# Reading the interface between a minibinder and a HIRAN domain protein

The target is a HIRAN domain-containing protein from an unclassified Cryobacterium, possibly just one domain of it.

Target sequence: MGFFSRKRTVTFLPNATDTMPVAGVSYRQSAIRGRGIGPFQLMADPGNKFDKNAVAVYQDKRQVGFVPADEAKLWCSLVKKLSKEGTDVWVHGDVRQDGQDRWILLNVPAEDQVRAWLNP

Starting binder, 69 residues: SKDLKALKAAIKILRKLLKDPTADPKKIKKYIKKAKKIIKKVSNNPKYKVQVGEVMDLIVVVAKEKLKQ

Here is the predicted structure of the unmutated complex.
């Protein structure tokens, strides 16, 4: 550990009472690994050509998709706020599979909980 | 635009169906068919690529989660 070393806090968001499907999984099937409950990281994707508020979803170091476009602004605000505080944002999610189709359901706080955190 | 409104409405309804434990499977099947028609109408327009992809993803998720046999 040198003077250039920095530690970031890993936080699994509390009050994960809602379910949010990961968007874009159909284009990223080979990135999705395993089956069942596991950790996922939410990361702002400001270089996204389609949406500057895009939030990427990672399984390990592989991008598996995005936060749905209709929630992207809200989640981008949360992820950016916590990132400025040195906190990486994690949630649990469930990798589902039926035949060759895989999809991911994230366990997340409800939108009104996220809004309350952003506007206390 | 008319096409963008239809895609956004499909996303909203499909997400509601995913969350609703009491949703009628017949209504779900009917709406999935409607969403596929919307996609077919607009799928070649790159302007709506993101929305089309999201509707396609939701169709798979809703079918798998709500229409299990």
């Amino acid at each position: 550990m040198g003077f250039f070393s920095r530690k970031r806090t890993v936080t699994f968001l509390p009050n994960a009472t809602d379910t949010m499907p990961v968007a874009g999984v159909s284009y990223r099937q080979s990135a999705i690994r395993g089956r069942g409950i596991g950790p996922f990281q939410l990361m702002a994707d400001p270089g996204n050509k389609f949406d500057k508020n895009a939030v990427a979803v990672y399984q390990d170091k592989r991008q598996v998709g995005f936060v749905p476009a209709d929630e992207a602004k809200l989640w981008c605000s949360l992820v950016k706020k916590l990132s400025k505080e040195g906190t990486d944002v994690w949630v649990h999610g469930d990798v589902r599979q039926d035949g060759q189709d895989r999809w991911i359901l994230l366990n997340v706080p409800a939108e009104d909980q996220v809004r309350a955190w952003l506007n206390p | 635009s008319k096409d963008l409104k239809a895609l956004k409405a499909a996303i909203k309804i499909l997400r509601k169906l995913l969350k609703d434990p009491t949703a009628d499977p017949k209504k779900i099947k009917k709406y999935i068919k409607k969403a596929k028609k919307i996609i077919k109408k607009v799928s070649n327009n790159p302007k709506y690529k993101v929305q089309v992809g999201e509707v396609m993803d939701l169709i798979v998720v809703v079918a798998k989660e709500k229409l299990k046999q």

The site spans the target's T19 to Q29, F50, P68 to E71, and a strand surface bearing R96, D98, D101, W103 and L105. The binder meets it with helices 1 and 3. All structures and binding outcomes here come from computation, not measurement.

Each variant is compared with the parent sequence, the best design so far. Residues belong to the binder unless marked as the target's.

## 1. K19E and V60A

K19, in helix 1, forms a salt bridge with target D18, while V60, in helix 3, has no stable contact. The pair is predicted to impair binding, and no reliable binding mode emerges. Glutamate may repel the aspartate that lysine attracted, though V60A could also contribute.

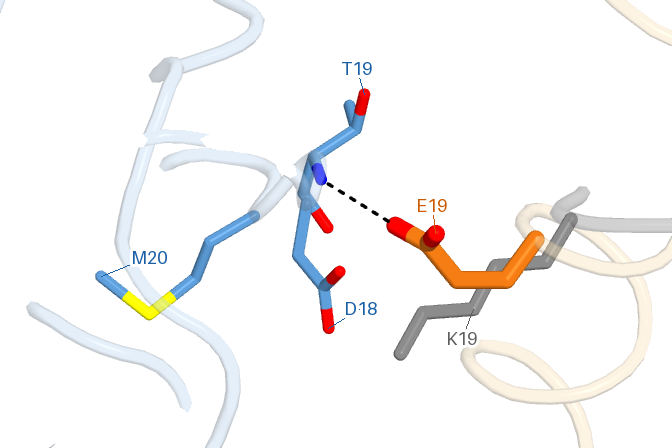
K19E near target D18, T19 and M20, with the old side chain gray, the new one orange and target residues blue. Each close-up shows one of several predicted models, with close polar atoms joined by dashes; the discussion ignores those that don't recur across predictions.

## 2. K19H, K64R and E65Q

K19 pairs with target D18. On helix 3, K64 pairs with target D98 and D101, and E65 with target R96; both also lie against target W103. The modelled interface deteriorates sharply, leaving no dependable pose. Histidine and glutamine are largely uncharged, so lost salt bridges are a plausible cause.

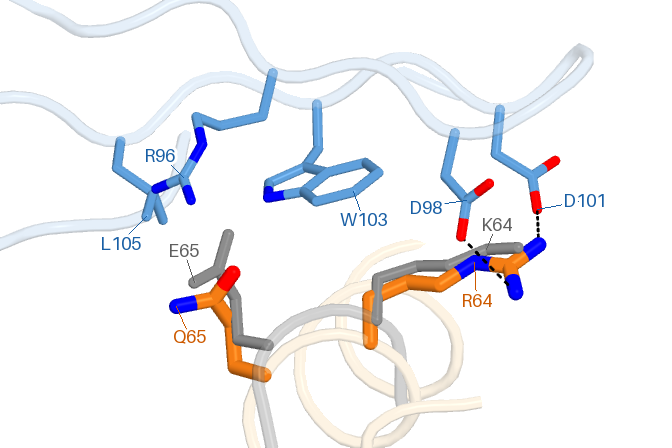
K64R and E65Q with target R96, D98, D101, W103 and L105.

## 3. P25A and V50P

P25 sits in helix 2, off the interface, and V50, early in helix 3, grazes target F50. This variant is predicted to be highly advantageous and becomes the parent sequence.

P50 now rests against target F50, and K49 and G53 gain backbone hydrogen bonds with target Y27, although K64 loses target D101. Proline suits both aromatic rings and helix starts, so it may seat this end of the helix. A25 makes no contact, but its share of the gain is unknown.

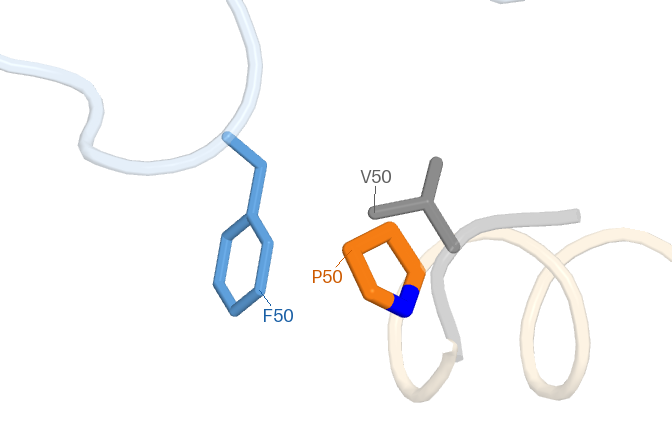
V50P beside target F50.

## 4. K19R, P46M and E54D

K19 pairs with target D18, and the loop residue P46 brushes target F50. E54, in helix 3, touches target A23 and P68 and hydrogen-bonds to the backbone of target A69. Together, the substitutions are predicted to be very damaging.

R19 keeps the salt bridge and M46 makes no lasting contact. The shorter D54 bonds to the backbone of target A69 and D70, and the binder shifts, pulling L18 off target P21 and R15 off target P68 and D70. New contacts, including K8 with target D70, apparently fail to compensate.

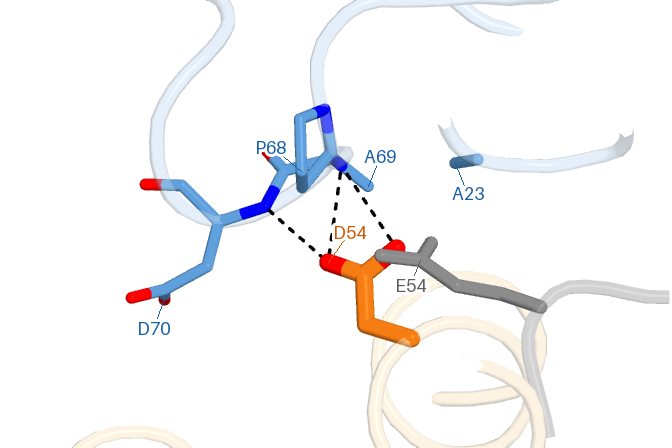
E54D with target A23, P68, A69 and D70.

## 5. E54A and D57Y

E54 lies against target A23 and P68. One turn along, D57 hydrogen-bonds to the backbone of target G24, V25 and S26, and to the S26 side chain. Predicted binding suffers badly, with no convincing placement. A small carboxylate suits a cluster of backbone NH groups, and a bulky tyrosine probably cannot take its place.

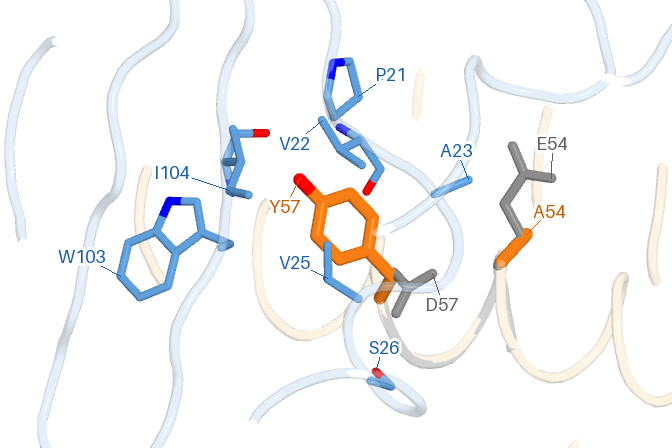
D57Y and E54A, overlaid on the parent's pose, near target A23, V25, S26 and W103.

## 6. M56A, D57I and K64R

M56, in helix 3, covers target S26 and Y27, D57 holds the target's G24–S26 backbone, and K64 pairs with target D98. The trio is predicted to impair binding severely, and the binder finds no clear position. Isoleucine's side chain cannot hydrogen-bond and alanine offers less packing, so either could be responsible.

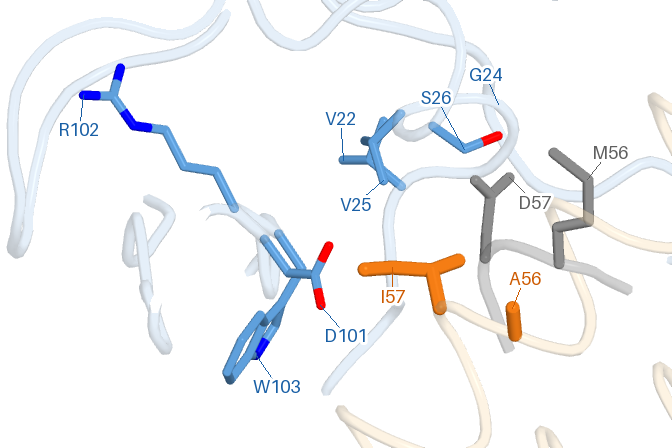
D57I and M56A with target G24, V25, S26 and W103.

## 7. E54Q, D57E and E65W

These positions respectively touch the target's A23 and P68, its G24–S26 backbone, and its R96, W103 and L105. The modelled interface deteriorates greatly and has no trustworthy pose. E57 keeps the charge but may be too long for the site, while W65 cannot form a salt bridge with target R96.

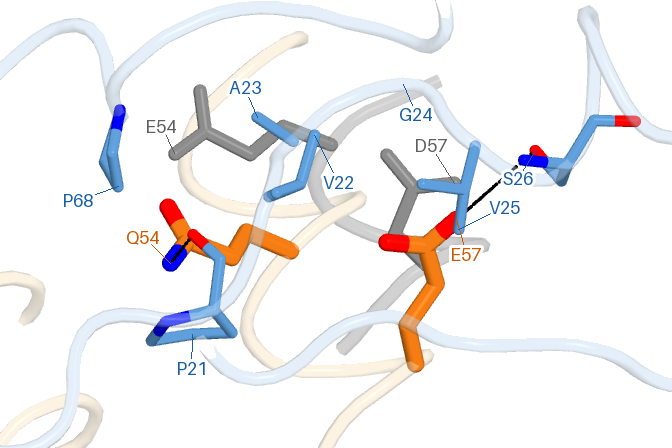
D57E and E54Q with target A23, G24, V25, S26 and P68.

## 8. K19W, E54R and D57S

K19 pairs with target D18, while E54 and D57 bond to the target's backbone at A69 and G24–S26. The combination is predicted to be heavily damaging, with no settled arrangement. Serine is small and polar, but its hydroxyl is unlikely to reproduce a carboxylate's network.

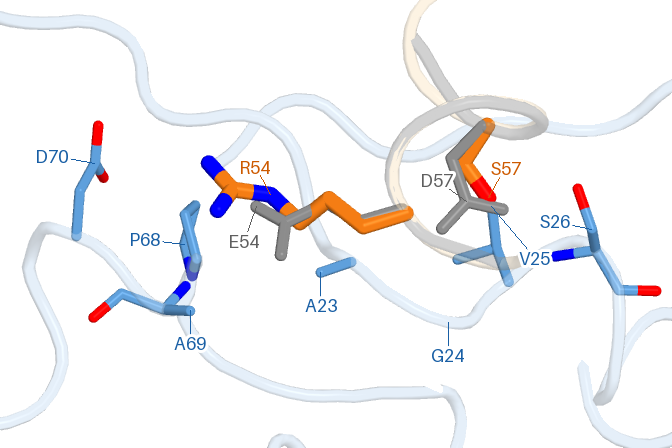
E54R and D57S, overlaid on the parent's pose, near target G24–S26 and P68–D70.

## 9. K19Y and D57V

Here the starting contacts are K19's salt bridge to target D18 and D57's bonds to target G24–S26. Again the predicted loss is large and the pose uncertain. Valine is close to aspartate in size but nonpolar, which may leave the target's backbone without partners.

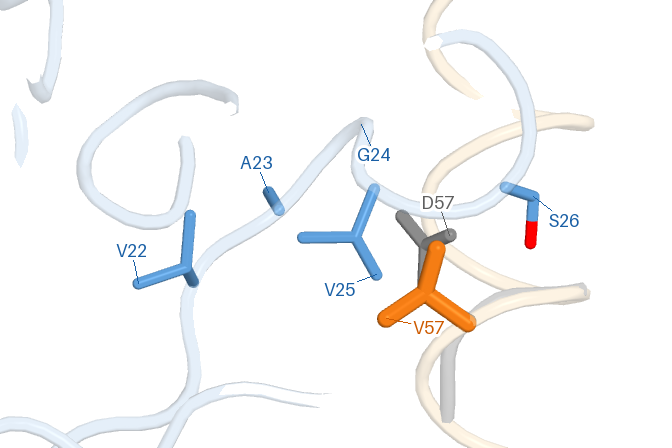
D57V, overlaid on the parent's pose, beside target V22–S26.

## 10. K49E, E54A and V61N

Along helix 3, K49 lies against target Y27, E54 against target A23 and P68, and V61 against target W103. This set is predicted to impair binding markedly and yields no credible placement. Lysine's long chain and valine's methyl groups suit aromatic faces, which their replacements may cover poorly.

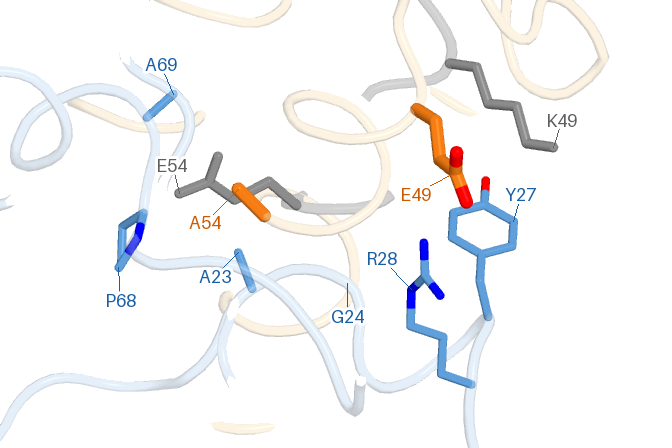
K49E and E54A with target A23, Y27, P68 and A69.

## 11. P50H, V52R and E54R

P50 rests on target F50, V52 skims target Y27, and E54 bonds to the backbone of target A69. All three together are predicted to be tolerated, without a clear gain, so the parent sequence stays.

The binder shifts: H50 moves to target A69 and D70, R52 makes no lasting contact, and R54 forms salt bridges with target D70 and E71. These may offset the loss of K49's bond to target Y27 and R15's pairing with target D70.

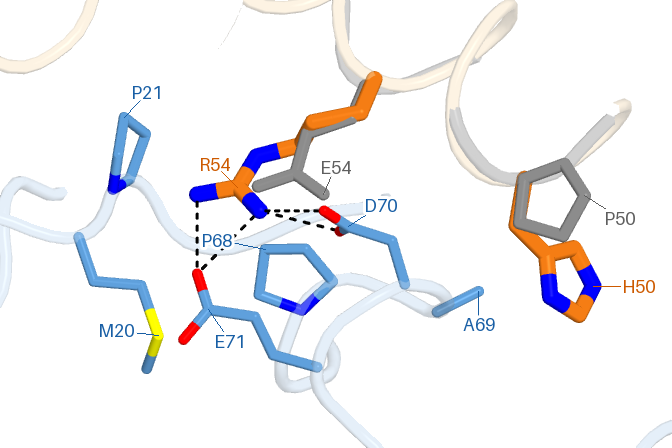
E54R and P50H, with the old binder overlaid on the new pose, near target P68, A69, D70 and E71.

## 12. M56F and E65Q

M56 covers target S26 and Y27, while E65 pairs with target R96 and hydrogen-bonds to target W103. The modelled interface deteriorates steeply, with no reliable pose. E65Q also appears in variant 2, suggesting that the charge matters, although a rigid phenylalanine could equally fit badly at position 56.

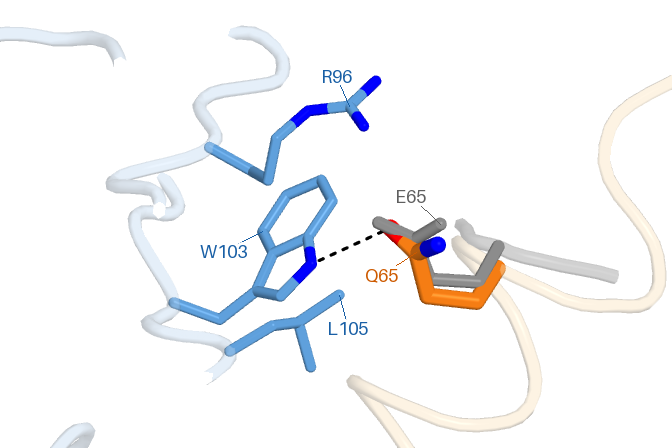
E65Q with target R96, W103 and L105.

## 13. L18F, A35G and V60R

L18, in helix 1, touches target P21, and A35, in helix 2, has no contact. In the current parent, V60 lies against target D101. The variant is predicted to improve binding and becomes the parent sequence.

F18 spreads across target T19, P21 and L105, R60 hydrogen-bonds to target S26 and lies along target W103, and G35 stays off the interface. V61 also reaches target P21. The larger side chains probably fill the interface better, though neither is tested alone. The gain comes despite losing K19's salt bridge and E54's hydrogen bond.

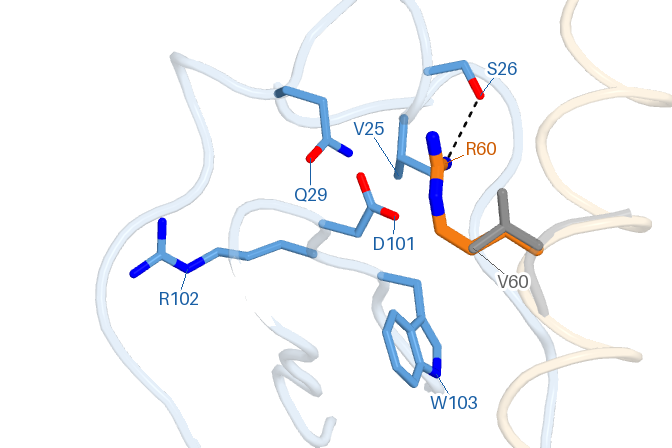
V60R with target S26, Q29, D101 and W103.

## 14. K19I, E54I and K64N

K19 now only grazes target T19 and E71, E54 touches target A23, and K64 pairs with target D98 while lying on target W103. The changes are predicted to be severely damaging, and no firm pose remains. Short, neutral asparagine likely loses both of K64's roles, but the isoleucines may share the blame.

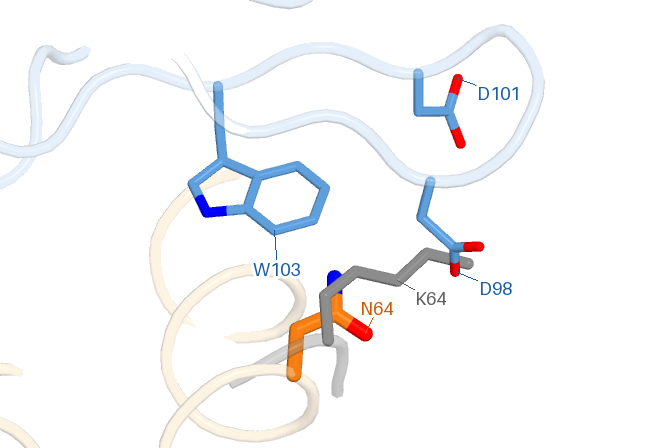
K64N with target D98, D101 and W103.

## 15. K26A and K68G

Neither K26, in helix 2, nor K68, near the C-terminus, holds a stable contact. The modelled interface is essentially unchanged, and the parent sequence stays. Both replacements remain clear of the target, which probably explains the tolerance.

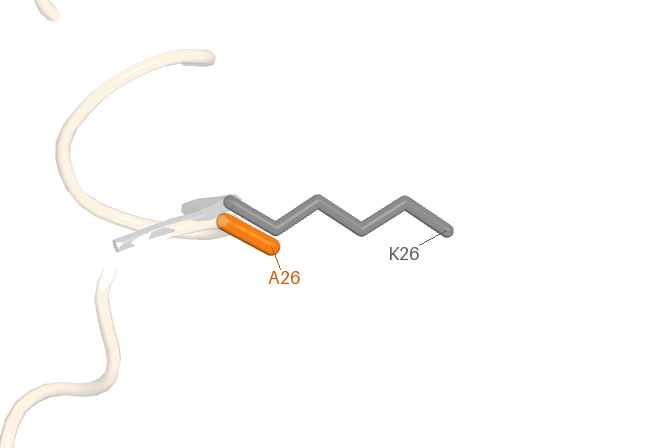
K26A, with no target residue close enough to draw.

## 16. P46N, P50I and E54R

P46 brushes target F50, P50 rests on it, and E54 touches target A23. This variant is predicted to impair binding substantially.

N46 makes no lasting contact and I50 only skims target F50 and A69. R54 again pairs with target D70 and E71, while R15 leaves target P68 and D70 and K49 loses its bond to target Y27. Variant 11 tolerates similar losses, so the contacts do not fully explain this result.

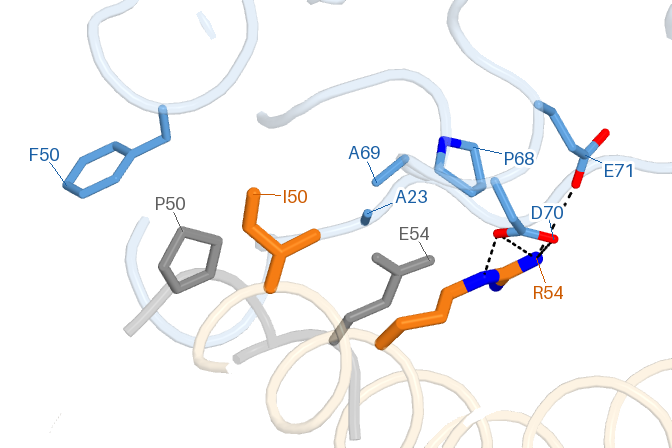
E54R and P50I with target F50, P68, D70 and E71.

## 17. I13T and K27E

I13, in helix 1, and K27, in helix 2, have no stable target contacts. The pair is predicted to be tolerated but brings no clear benefit, and is not kept. Both positions stay off the interface. Elsewhere K19 regains target D18 and E54 touches target P68, to little apparent effect.

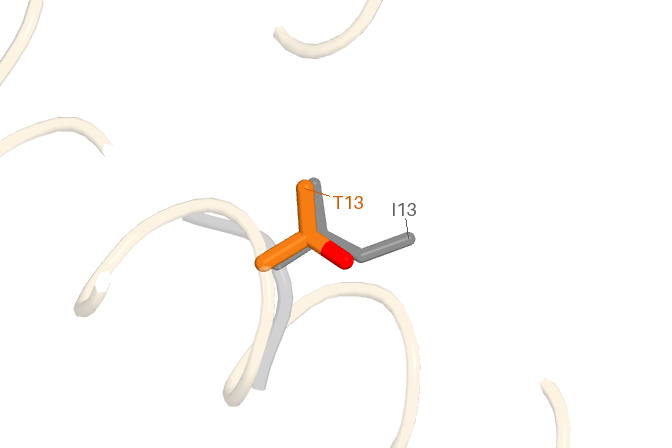
I13T, with no target residue close enough to draw.

## What this target wants from a binder

The best design is variant 13, which carries L18F, P25A, A35G, V50P and V60R. It is predicted to bind far better than the start, with a confidently modelled interface.

Final sequence: SKDLKALKAAIKILRKLFKDPTADAKKIKKYIKKGKKIIKKVSNNPKYKPQVGEVMDLIRVVAKEKLKQ

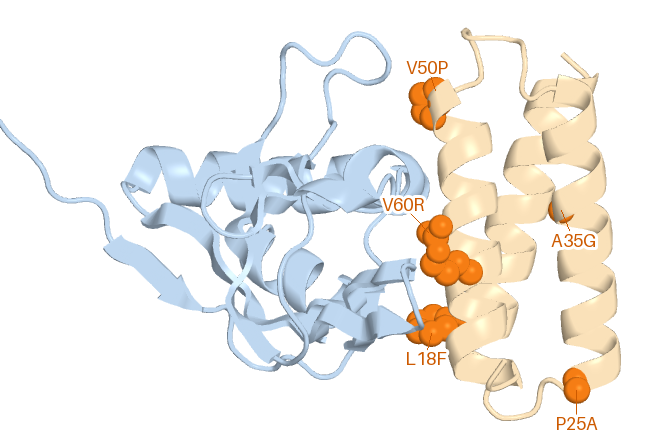
The final complex, with the target pale blue, the binder pale orange and side chains that differ from the start as orange spheres.

The predictions favor aspartate at position 57, facing the target's G24–S26 backbone. Every variant replacing it fares much worse, though each carries other substitutions. Further along helix 3, they favor a positive K64 for target D98 and a negative E65 for target R96, with nonpolar V61 and long R60 covering target W103.

At the start of that helix, the favored arrangement has P50 on target F50, with K49 and M56 against target Y27. On helix 1, aromatic F18 covers target P21 and L105, and positive R15, never varied here, meets target D70 and E71.

Positions 13, 26, 27 and 68 appear permissive. The predictions argue against changing D57's size or charge, neutralizing K64 or E65, or trading packing on the target's aromatic residues for extra salt bridges, which brings no gain here.